# Side-chain changes in a nanobody against a Verrucomicrobiota 3D domain-containing protein

The starting design is a nanobody (VHH) that sets CDR2, CDR3 and part of its framework against strands and adjoining loops of a 3D domain-containing protein from Verrucomicrobiota. All structures are computer-generated, and their effects on binding are predicted rather than measured.

Target sequence: MKLRVARLVTCATLSILFVGCAGRSLPEYEDPLPRSQFMVVRTTAYTHTESDHRPYRNSSAAGTTLDSGPVRSAAADWARWPAGTIFLILATGRLYQVDDYGWALSGRNTIDLYCPSSAEMNDWGVRRVTIQILKWGDPWKSYRILRPRREYAHVRRMLDEIHNFY

Starting nanobody: QVQLQESGGGLVQAGGSLRLSCAASGSTFKIAAMGWYRQAPGKLRELVAAITNKGFAYYADSVKGRFTISRDNAKNTVYLQMNSLKAEDTAVYYCNAVISADDEEKNYWGQGTQVTVSS

The two are predicted to dock like this:
């Protein structure tokens, strides 16, 4: 697997424009929010219906599982909210578990929320909400899951942050 | 302000059942969620189960299928039905309530109730 960081480094010179000549740069780094039981966080939304194909839901327990539980999936930077973190959005009364990550979330104080329909996702948009952490995930379990993927720049940033934060 | 009163703990044989109750009083309109945490000697307090004011429930993996959280809104009371109890369920169980208001977020805790599961 070719590393985007390695290719971007050969393109990089003195400006951010050269860093992104053929690939994409990591999102701008935000300082982590202070750890607290209550946090105001920026949230976005995603749904499975914007992925590949609707039959995934019908042809597998994953589709039914995604819609059947009272605890929804969320994606985040795992240095900030380790995998397994359980939180409540106070305004909606909904429960979430952090179980995914992504390039756009690395180094950011954004949580991406699973919504079961495009209508709910579009209605959510981008908004800041108060969350309460009910359970912090294990950062070292998250580190072990991420480490085999260290060839990706966004994963390396999370690995470094976990090592420095914890 | 919210006050929490737990009851229903005690000694039970492995494989047995207990039902914990937690009655909330005071400014209960603002409660966004209630739940149960437990702490065994020498261990960190852990979340066991929670239920929101919208009825969504969470269960720790260690208790799924054995424990059921429910609530009676008329009584502002949350229950934890604990079936198929194991020695590793022995702990002090604490009720928790989360308050949601635009200008105020707080947790309230009960005093705890001991659950002891004998082999």
């Amino acid at each position: 697997m070719k590393l985007r960081v390695a290719r971007l480094v050969t393109c990089a010179t003195l400006s951010i424009l050269f860093v992104g000549c053929a690939g994409r740069s990591l999102p701008e780094y935000e300082d982590p929010l202070p750890r607290s039981q209550f946090m105001v966080v920026r949230t976005t939304a995603y749904t499975h219906t914007e992925s590949d194909h609707r039959p995934y839901r019908n042809s597998s327990a994953a589709g039914t599982t995604l819609d059947s539980g009272p605890v929804r999936s969320a994606a985040a930077d795992w240095a900030r909210w380790p995998a397994g973190t359980i939180f409540l959005i106070l305004a909606t009364g909904r429960l979430y578990q952090v179980d995914d990550y992504g390039w756009a979330l690395s180094g950011r104080n954004t949580i991406d929320l699973y919504c079961p329909s495009s209508a709910e996702m579009n209605d959510w948009g981008v908004r800041r909400v108060t969350i309460q952490i009910l359970k912090w995930g294990d950062p070292w379990k998250s580190y072990r899951i991420l480490r085999p993927r260290r060839e990706y720049a966004h994963v390396r940033r999370m690995l470094d942050e976990i090592h420095n934060f914890y | 302000q919210v006050q929490l009163q737990e009851s229903g703990g005690g000694l039970v044989q492995a494989g047995g059942s207990l039902r914990l109750s937690c009655a909330a009083s005071g400014s209960t309109f603002k409660i966004a969620a209630m739940g149960w945490y437990r702490q065994a000697p020498g261990k960190l307090r852990e979340l066991v189960a929670a239920i929101t004011n919208k009825g969504f429930a969470y269960y720790a993996d260690s208790v799924k299928g054995r424990f059921t959280i429910s609530r009676d809104n008329a009584k502002n009371t949350v229950y934890l039905q604990m079936n198929s109890l194991k020695a590793e369920d022995t702990a002090v169980y604490y009720c928790n309530a989360v308050i949601s208001a635009d200008d105020e977020e707080k947790n309230y805790w009960g005093q705890g109730t001991q659950v002891t599961v004998s082999s």

Numbering runs sequentially along each chain, and residues are the nanobody's unless marked as the target's. In CDR2, T52 hydrogen-bonds to the backbone of target G93 and touches target L88 and L95. F56 rests on target P70 and R94, and Y58 on target V71 and I86. In CDR3, V98, S100, E105 and N107 together cover target Q37, F38, L90, T130 and Q132. Framework Y37 and L47 meet target L134.

## N107D

Predicted binding goes up with N107D. The asparagine hydrogen-bonds to target Q37 and Q132 and lies against target F38, whereas aspartate keeps only the bond to target Q37. T52 and S100 also loosen from target L88 and L90, respectively. A carboxylate may accept a stronger hydrogen bond, but the contacts do not clearly explain the gain. N107D is carried forward.

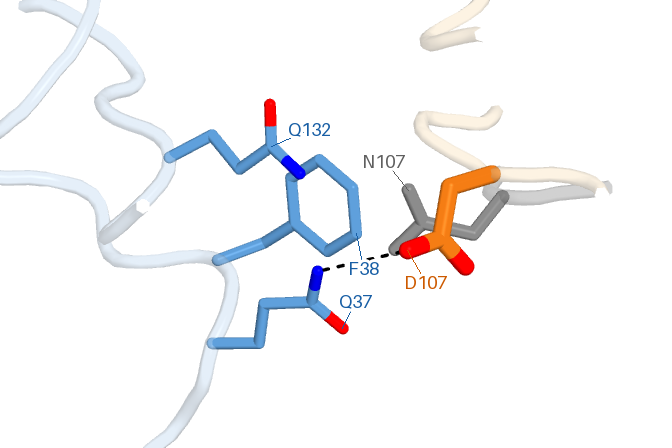
N107D is shown with target Q37, F38 and Q132, the old side chain in gray, the new in orange and target residues in blue. In every panel, a dashed line is a polar contact in that particular model; the text counts only contacts that most of the models share.

## N96Q and S100P

For N96Q with S100P, the model expects binding to fall sharply. In the incumbent, these CDR3 residues only graze target Q132 and L90, respectively. The variant cannot be placed reliably, so there are no new contacts to interpret. Proline or the longer amide may distort the loop, and neither is kept.

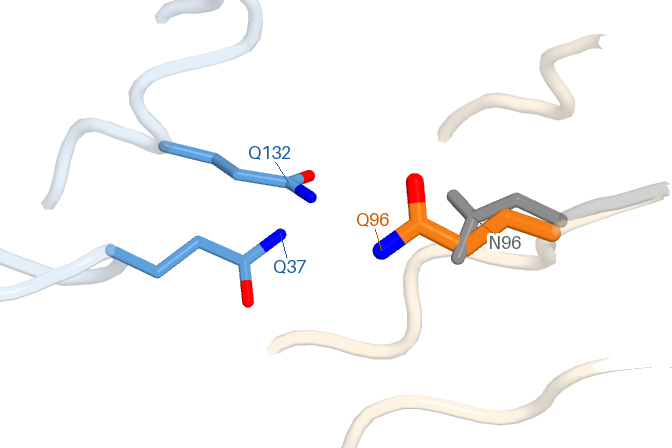
N96Q is shown with target Q37 and Q132.

## Y58F and E105D

Compared with the incumbent, Y58F with E105D is predicted to reduce affinity greatly. Phenylalanine retains tyrosine's contacts with target V71 and I86. The shorter D105 stays on target F38 and L90 but loses target T130, while S100 regains target L90. Drawing a charge closer to this hydrophobic patch may be costly, though the changes are not separated. Both are dropped.

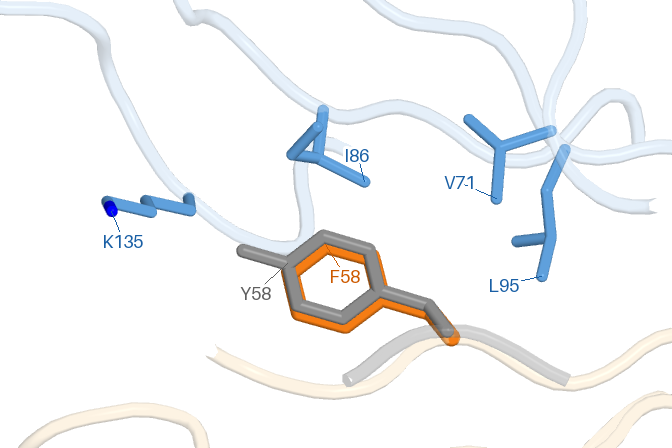
Y58F appears with target V71, I86, L95 and K135.

## S100D and D107E

Modelled binding goes down with S100D and D107E. D100 presses on target L90, which serine only skims, and E107 reaches target F38 while keeping the bond to target Q37. The added contacts put acidic residues against nonpolar ones, a possible reason for the loss. The incumbent stands.

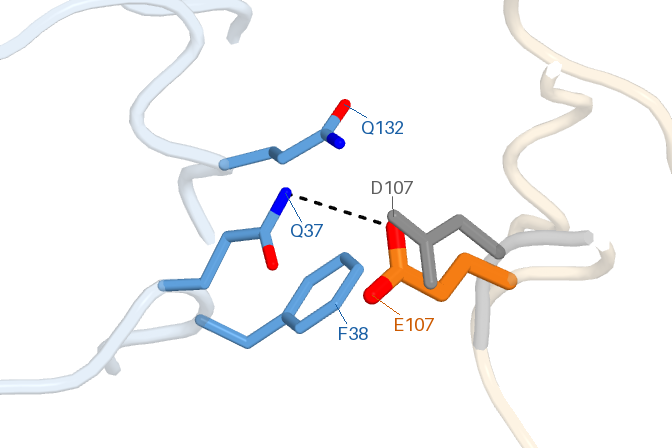
D107E appears with target Q37, F38 and Q132.

## D102E and E105P

For D102E with E105P, the model expects binding to rise. CDR3 position 102 has no lasting target contact in either form. P105 gives up target T130 but stays on target F38 and L90. Its nonpolar ring plausibly suits them better than glutamate and may stiffen the loop, although its effect is not isolated. K54 also gains contact with target G93. Both changes join the incumbent.

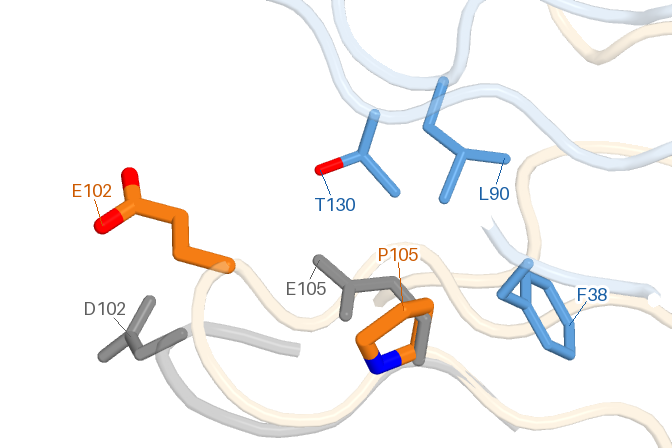
E105P and D102E are shown with target F38, L90 and T130.

## K30R

K30R is predicted to leave affinity near the incumbent's. This CDR1 change conserves the positive charge, and neither side chain steadily engages the target. K30 stays.

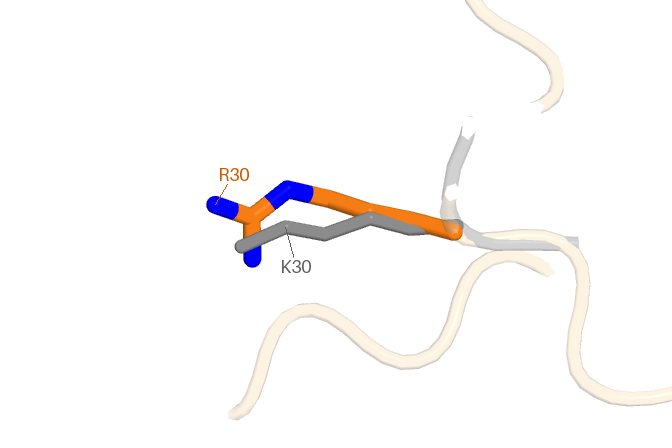
K30R is shown with no target residue near enough to draw.

## S100G

Computed binding stays roughly level with S100G. Serine only brushes target L90 and glycine makes no steady contact, suggesting that this side chain contributes little. The change is not adopted.

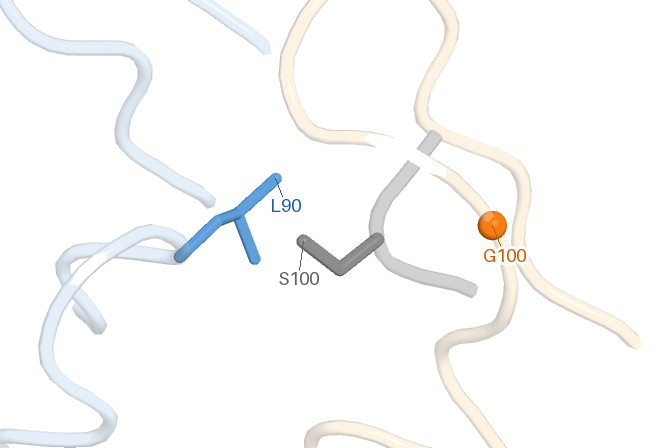
S100G appears with target L90.

## Y58H and N96Q

For Y58H with N96Q, the model expects binding to fall steeply. The smaller, more polar histidine keeps target I86 but loses target V71. Q96 turns a marginal contact with target Q132 into a hydrogen bond, and F56, V98 and D107 gain packing. However, Y37 loses its bond to the backbone of target L134, and D107 its bond to target Q37. The losses may outweigh the gains, and the pair is discarded.

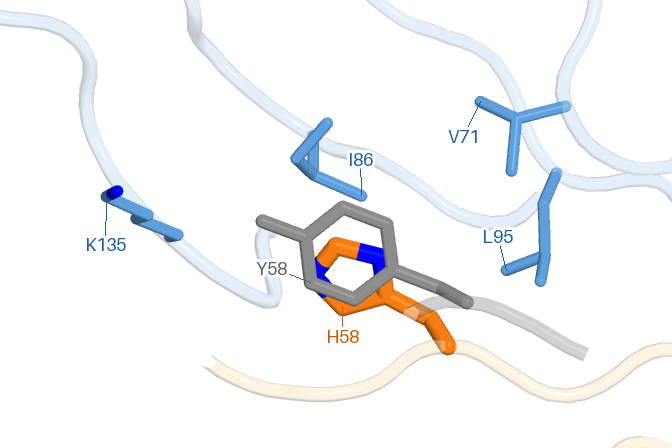
Y58H is shown with target V71, I86, L95 and K135.

## V98A and P105V

V98A with P105V is predicted to reduce affinity relative to the incumbent. V98 lies against target F38 and Q132, whereas alanine scarcely reaches the latter. V105 keeps target F38 and L90 and adds target T130. Lost packing at 98 or lost proline rigidity could be responsible. Neither change is kept.

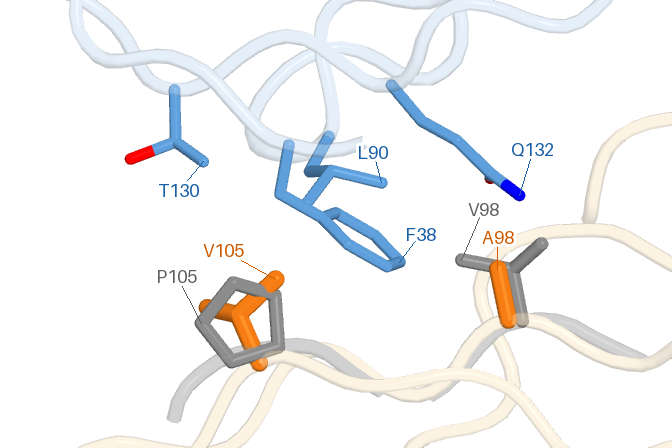
P105V and V98A appear with target F38, L90, T130 and Q132.

## A32N and V98G

Predicted binding goes up with A32N and V98G. In CDR1, alanine only grazes target L88 and L90, while asparagine settles against the latter. Glycine surrenders valine's packing on target F38 and Q132, but D107 now meets target F38, and F56 extends to target G93 and L95. Alanine at 98 sheds similar contacts in a less favorable variant, so the gain may reflect N32 or glycine's backbone freedom. Both changes are carried forward.

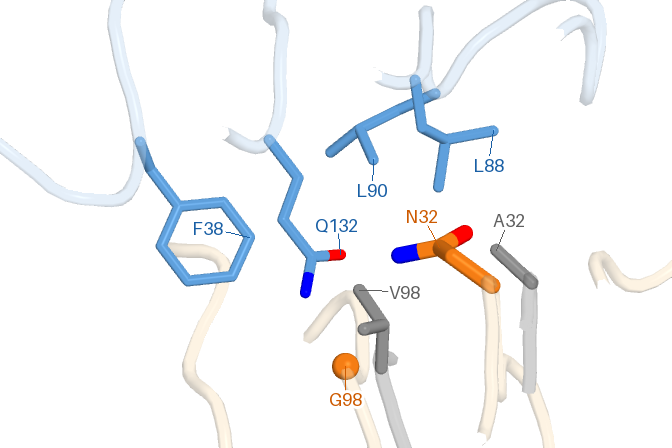
V98G and A32N are shown with target F38, L88, L90 and Q132.

## A50L and D107F

For A50L with D107F, the model expects a large fall in binding. CDR2 position 50 trades a faint touch on target L134 for packing against target L88, and F107 adds target L90 to the existing target F38 contact. The nanobody shifts: Y37 leaves the backbone of target L134 to bond with target Q37 and Q132, N32 bonds to the backbone of target L90, and F56 loses target G93. The added bulk may force a poorer fit. The incumbent stands.

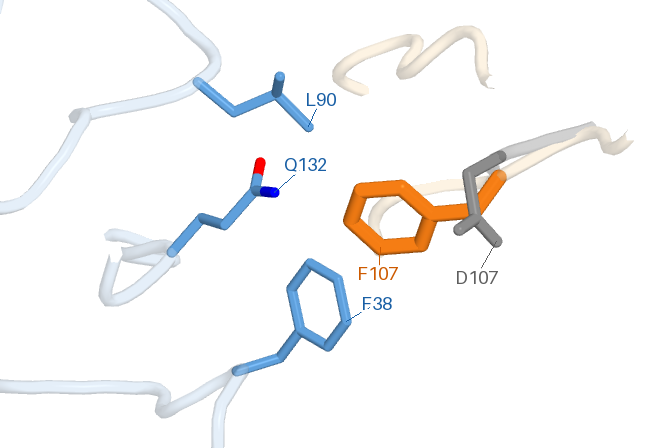
D107F appears with target F38, L90 and Q132, with the old binder laid onto the new pose.

## K54Q

K54Q is predicted to roughly preserve the incumbent's affinity. Both side chains rest on target G93, so the charge at this CDR2 position seems dispensable. K54 is retained.

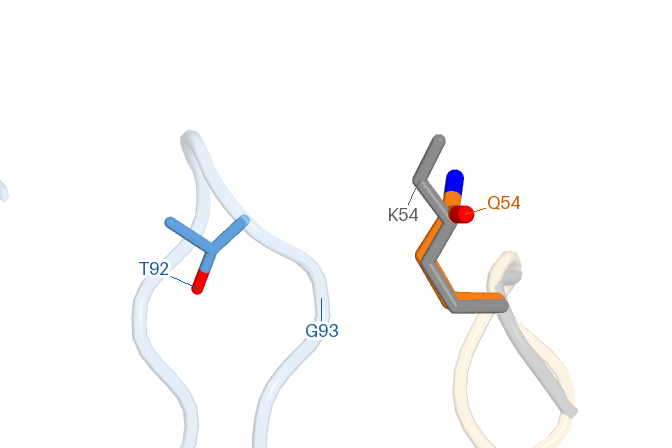
K54Q is shown with target T92 and G93.

## F56M

Modelled binding goes down with F56M. Phenylalanine spans target P70, G93, R94 and L95, while methionine holds only target L95. A flexible hydrophobic chain apparently cannot replace the broad ring, and F56 stays.

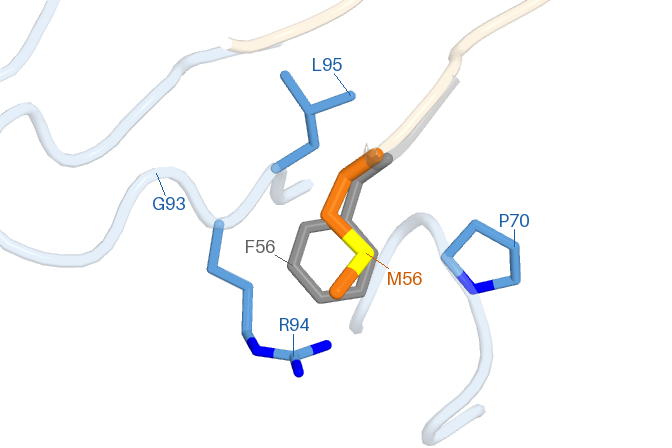
F56M appears with target P70, G93, R94 and L95.

## F56N

For F56N, the model expects binding to fall. Asparagine exchanges all of the ring's packing for a hydrogen bond to the backbone of target G93. That bond probably fails to repay the lost surface coverage, and the change is dropped.

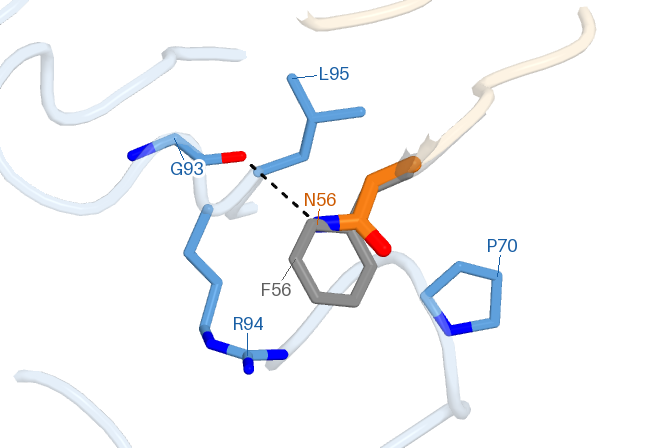
F56N is shown with target P70, G93, R94 and L95.

## Y58F and D107S

Y58F with D107S is predicted to keep affinity close to the incumbent's. F58 still covers target V71 and I86. S107 keeps target F38 and makes a bond to target Q37 that D107 by now lacks. Barring compensation, neither the tyrosine hydroxyl nor the charge at 107 appears essential, which points to E105D as the likelier liability in the earlier Y58F variant. Neither change is adopted.

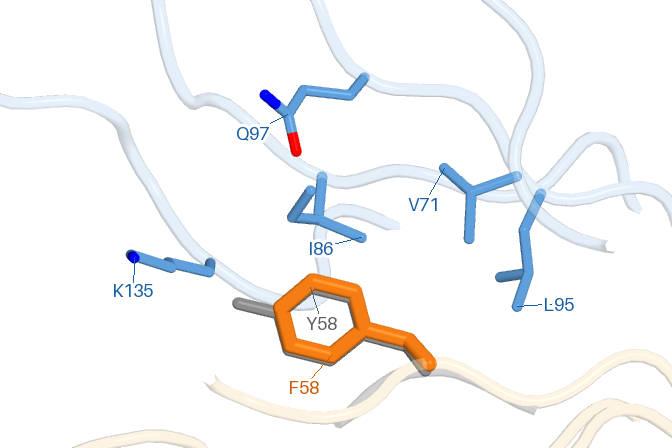
Y58F appears with target V71, I86, L95, Q97 and K135.

## F56W and K106Y

Computed binding stays about the same with F56W and K106Y. Tryptophan loses target G93 but still covers target P70, R94 and L95, suggesting that a larger ring can serve. CDR3 position 106 only skims target F38 in either form. The incumbent is unchanged.

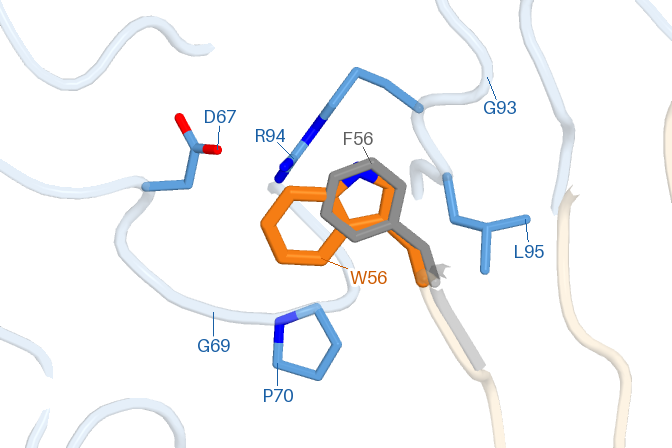
F56W is shown with target D67, G69, P70, G93, R94 and L95.

## F56Y

For F56Y, the model expects binding to roughly hold. Tyrosine keeps target G93, R94 and L95, loses target P70 and adds a hydrogen bond to target R94. The trade appears even, and F56 remains.

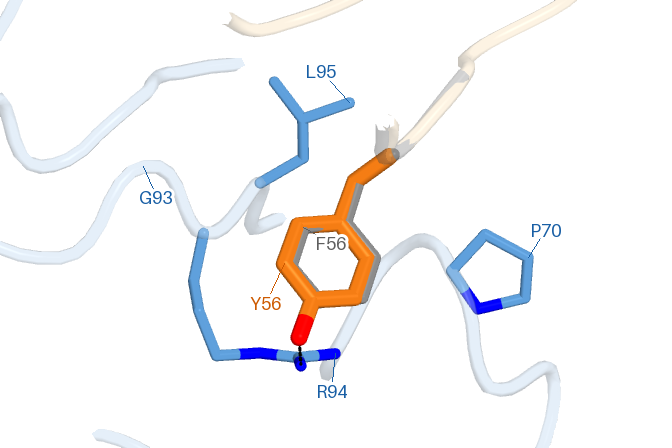
F56Y appears with target P70, G93, R94 and L95.

## The resulting design and what the target favors

The best design overall carries A32N, V98G, D102E, E105P and N107D. It is predicted to bind far better than the start, with a confidently modelled interface.

Final nanobody: QVQLQESGGGLVQAGGSLRLSCAASGSTFKINAMGWYRQAPGKLRELVAAITNKGFAYYADSVKGRFTISRDNAKNTVYLQMNSLKAEDTAVYYCNAGISAEDEPKDYWGQGTQVTVSS

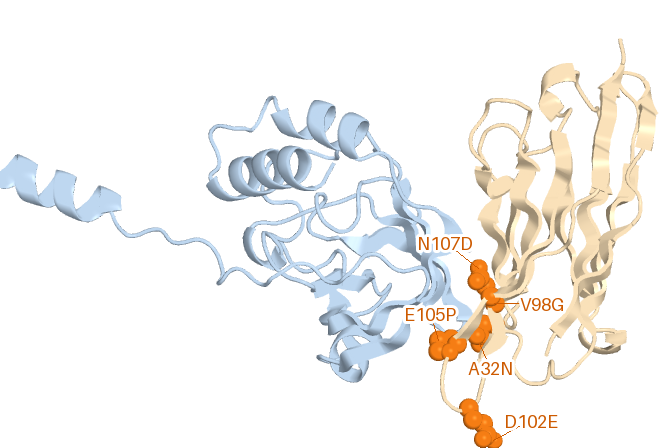
The final complex shows the target in pale blue, the nanobody in pale orange and side chains that differ from the start as orange spheres.

In CDR2, the predictions favor an aromatic ring at 56 over target R94 and L95, and tyrosine or probably phenylalanine at 58 over target V71 and I86. T52 and Y37 bond to the target backbone, and L47 lies on target L134 and K135, though none of these nanobody residues is varied.

Around target F38 and L90, the predictions favor proline at 105, asparagine at 32 with glycine at 98, and a short polar residue such as aspartate or serine at 107. Of these, only aspartate is tested alone. Positions 30, 54 and 100 tolerate the single changes tried.

The predictions disfavor methionine or asparagine at 56. Paired changes also counsel against added bulk at 50 and 107, glutamine at 96, histidine at 58, and aspartate at 100 or 105 beside target L90. Extra contacts alone do not ensure better predicted binding.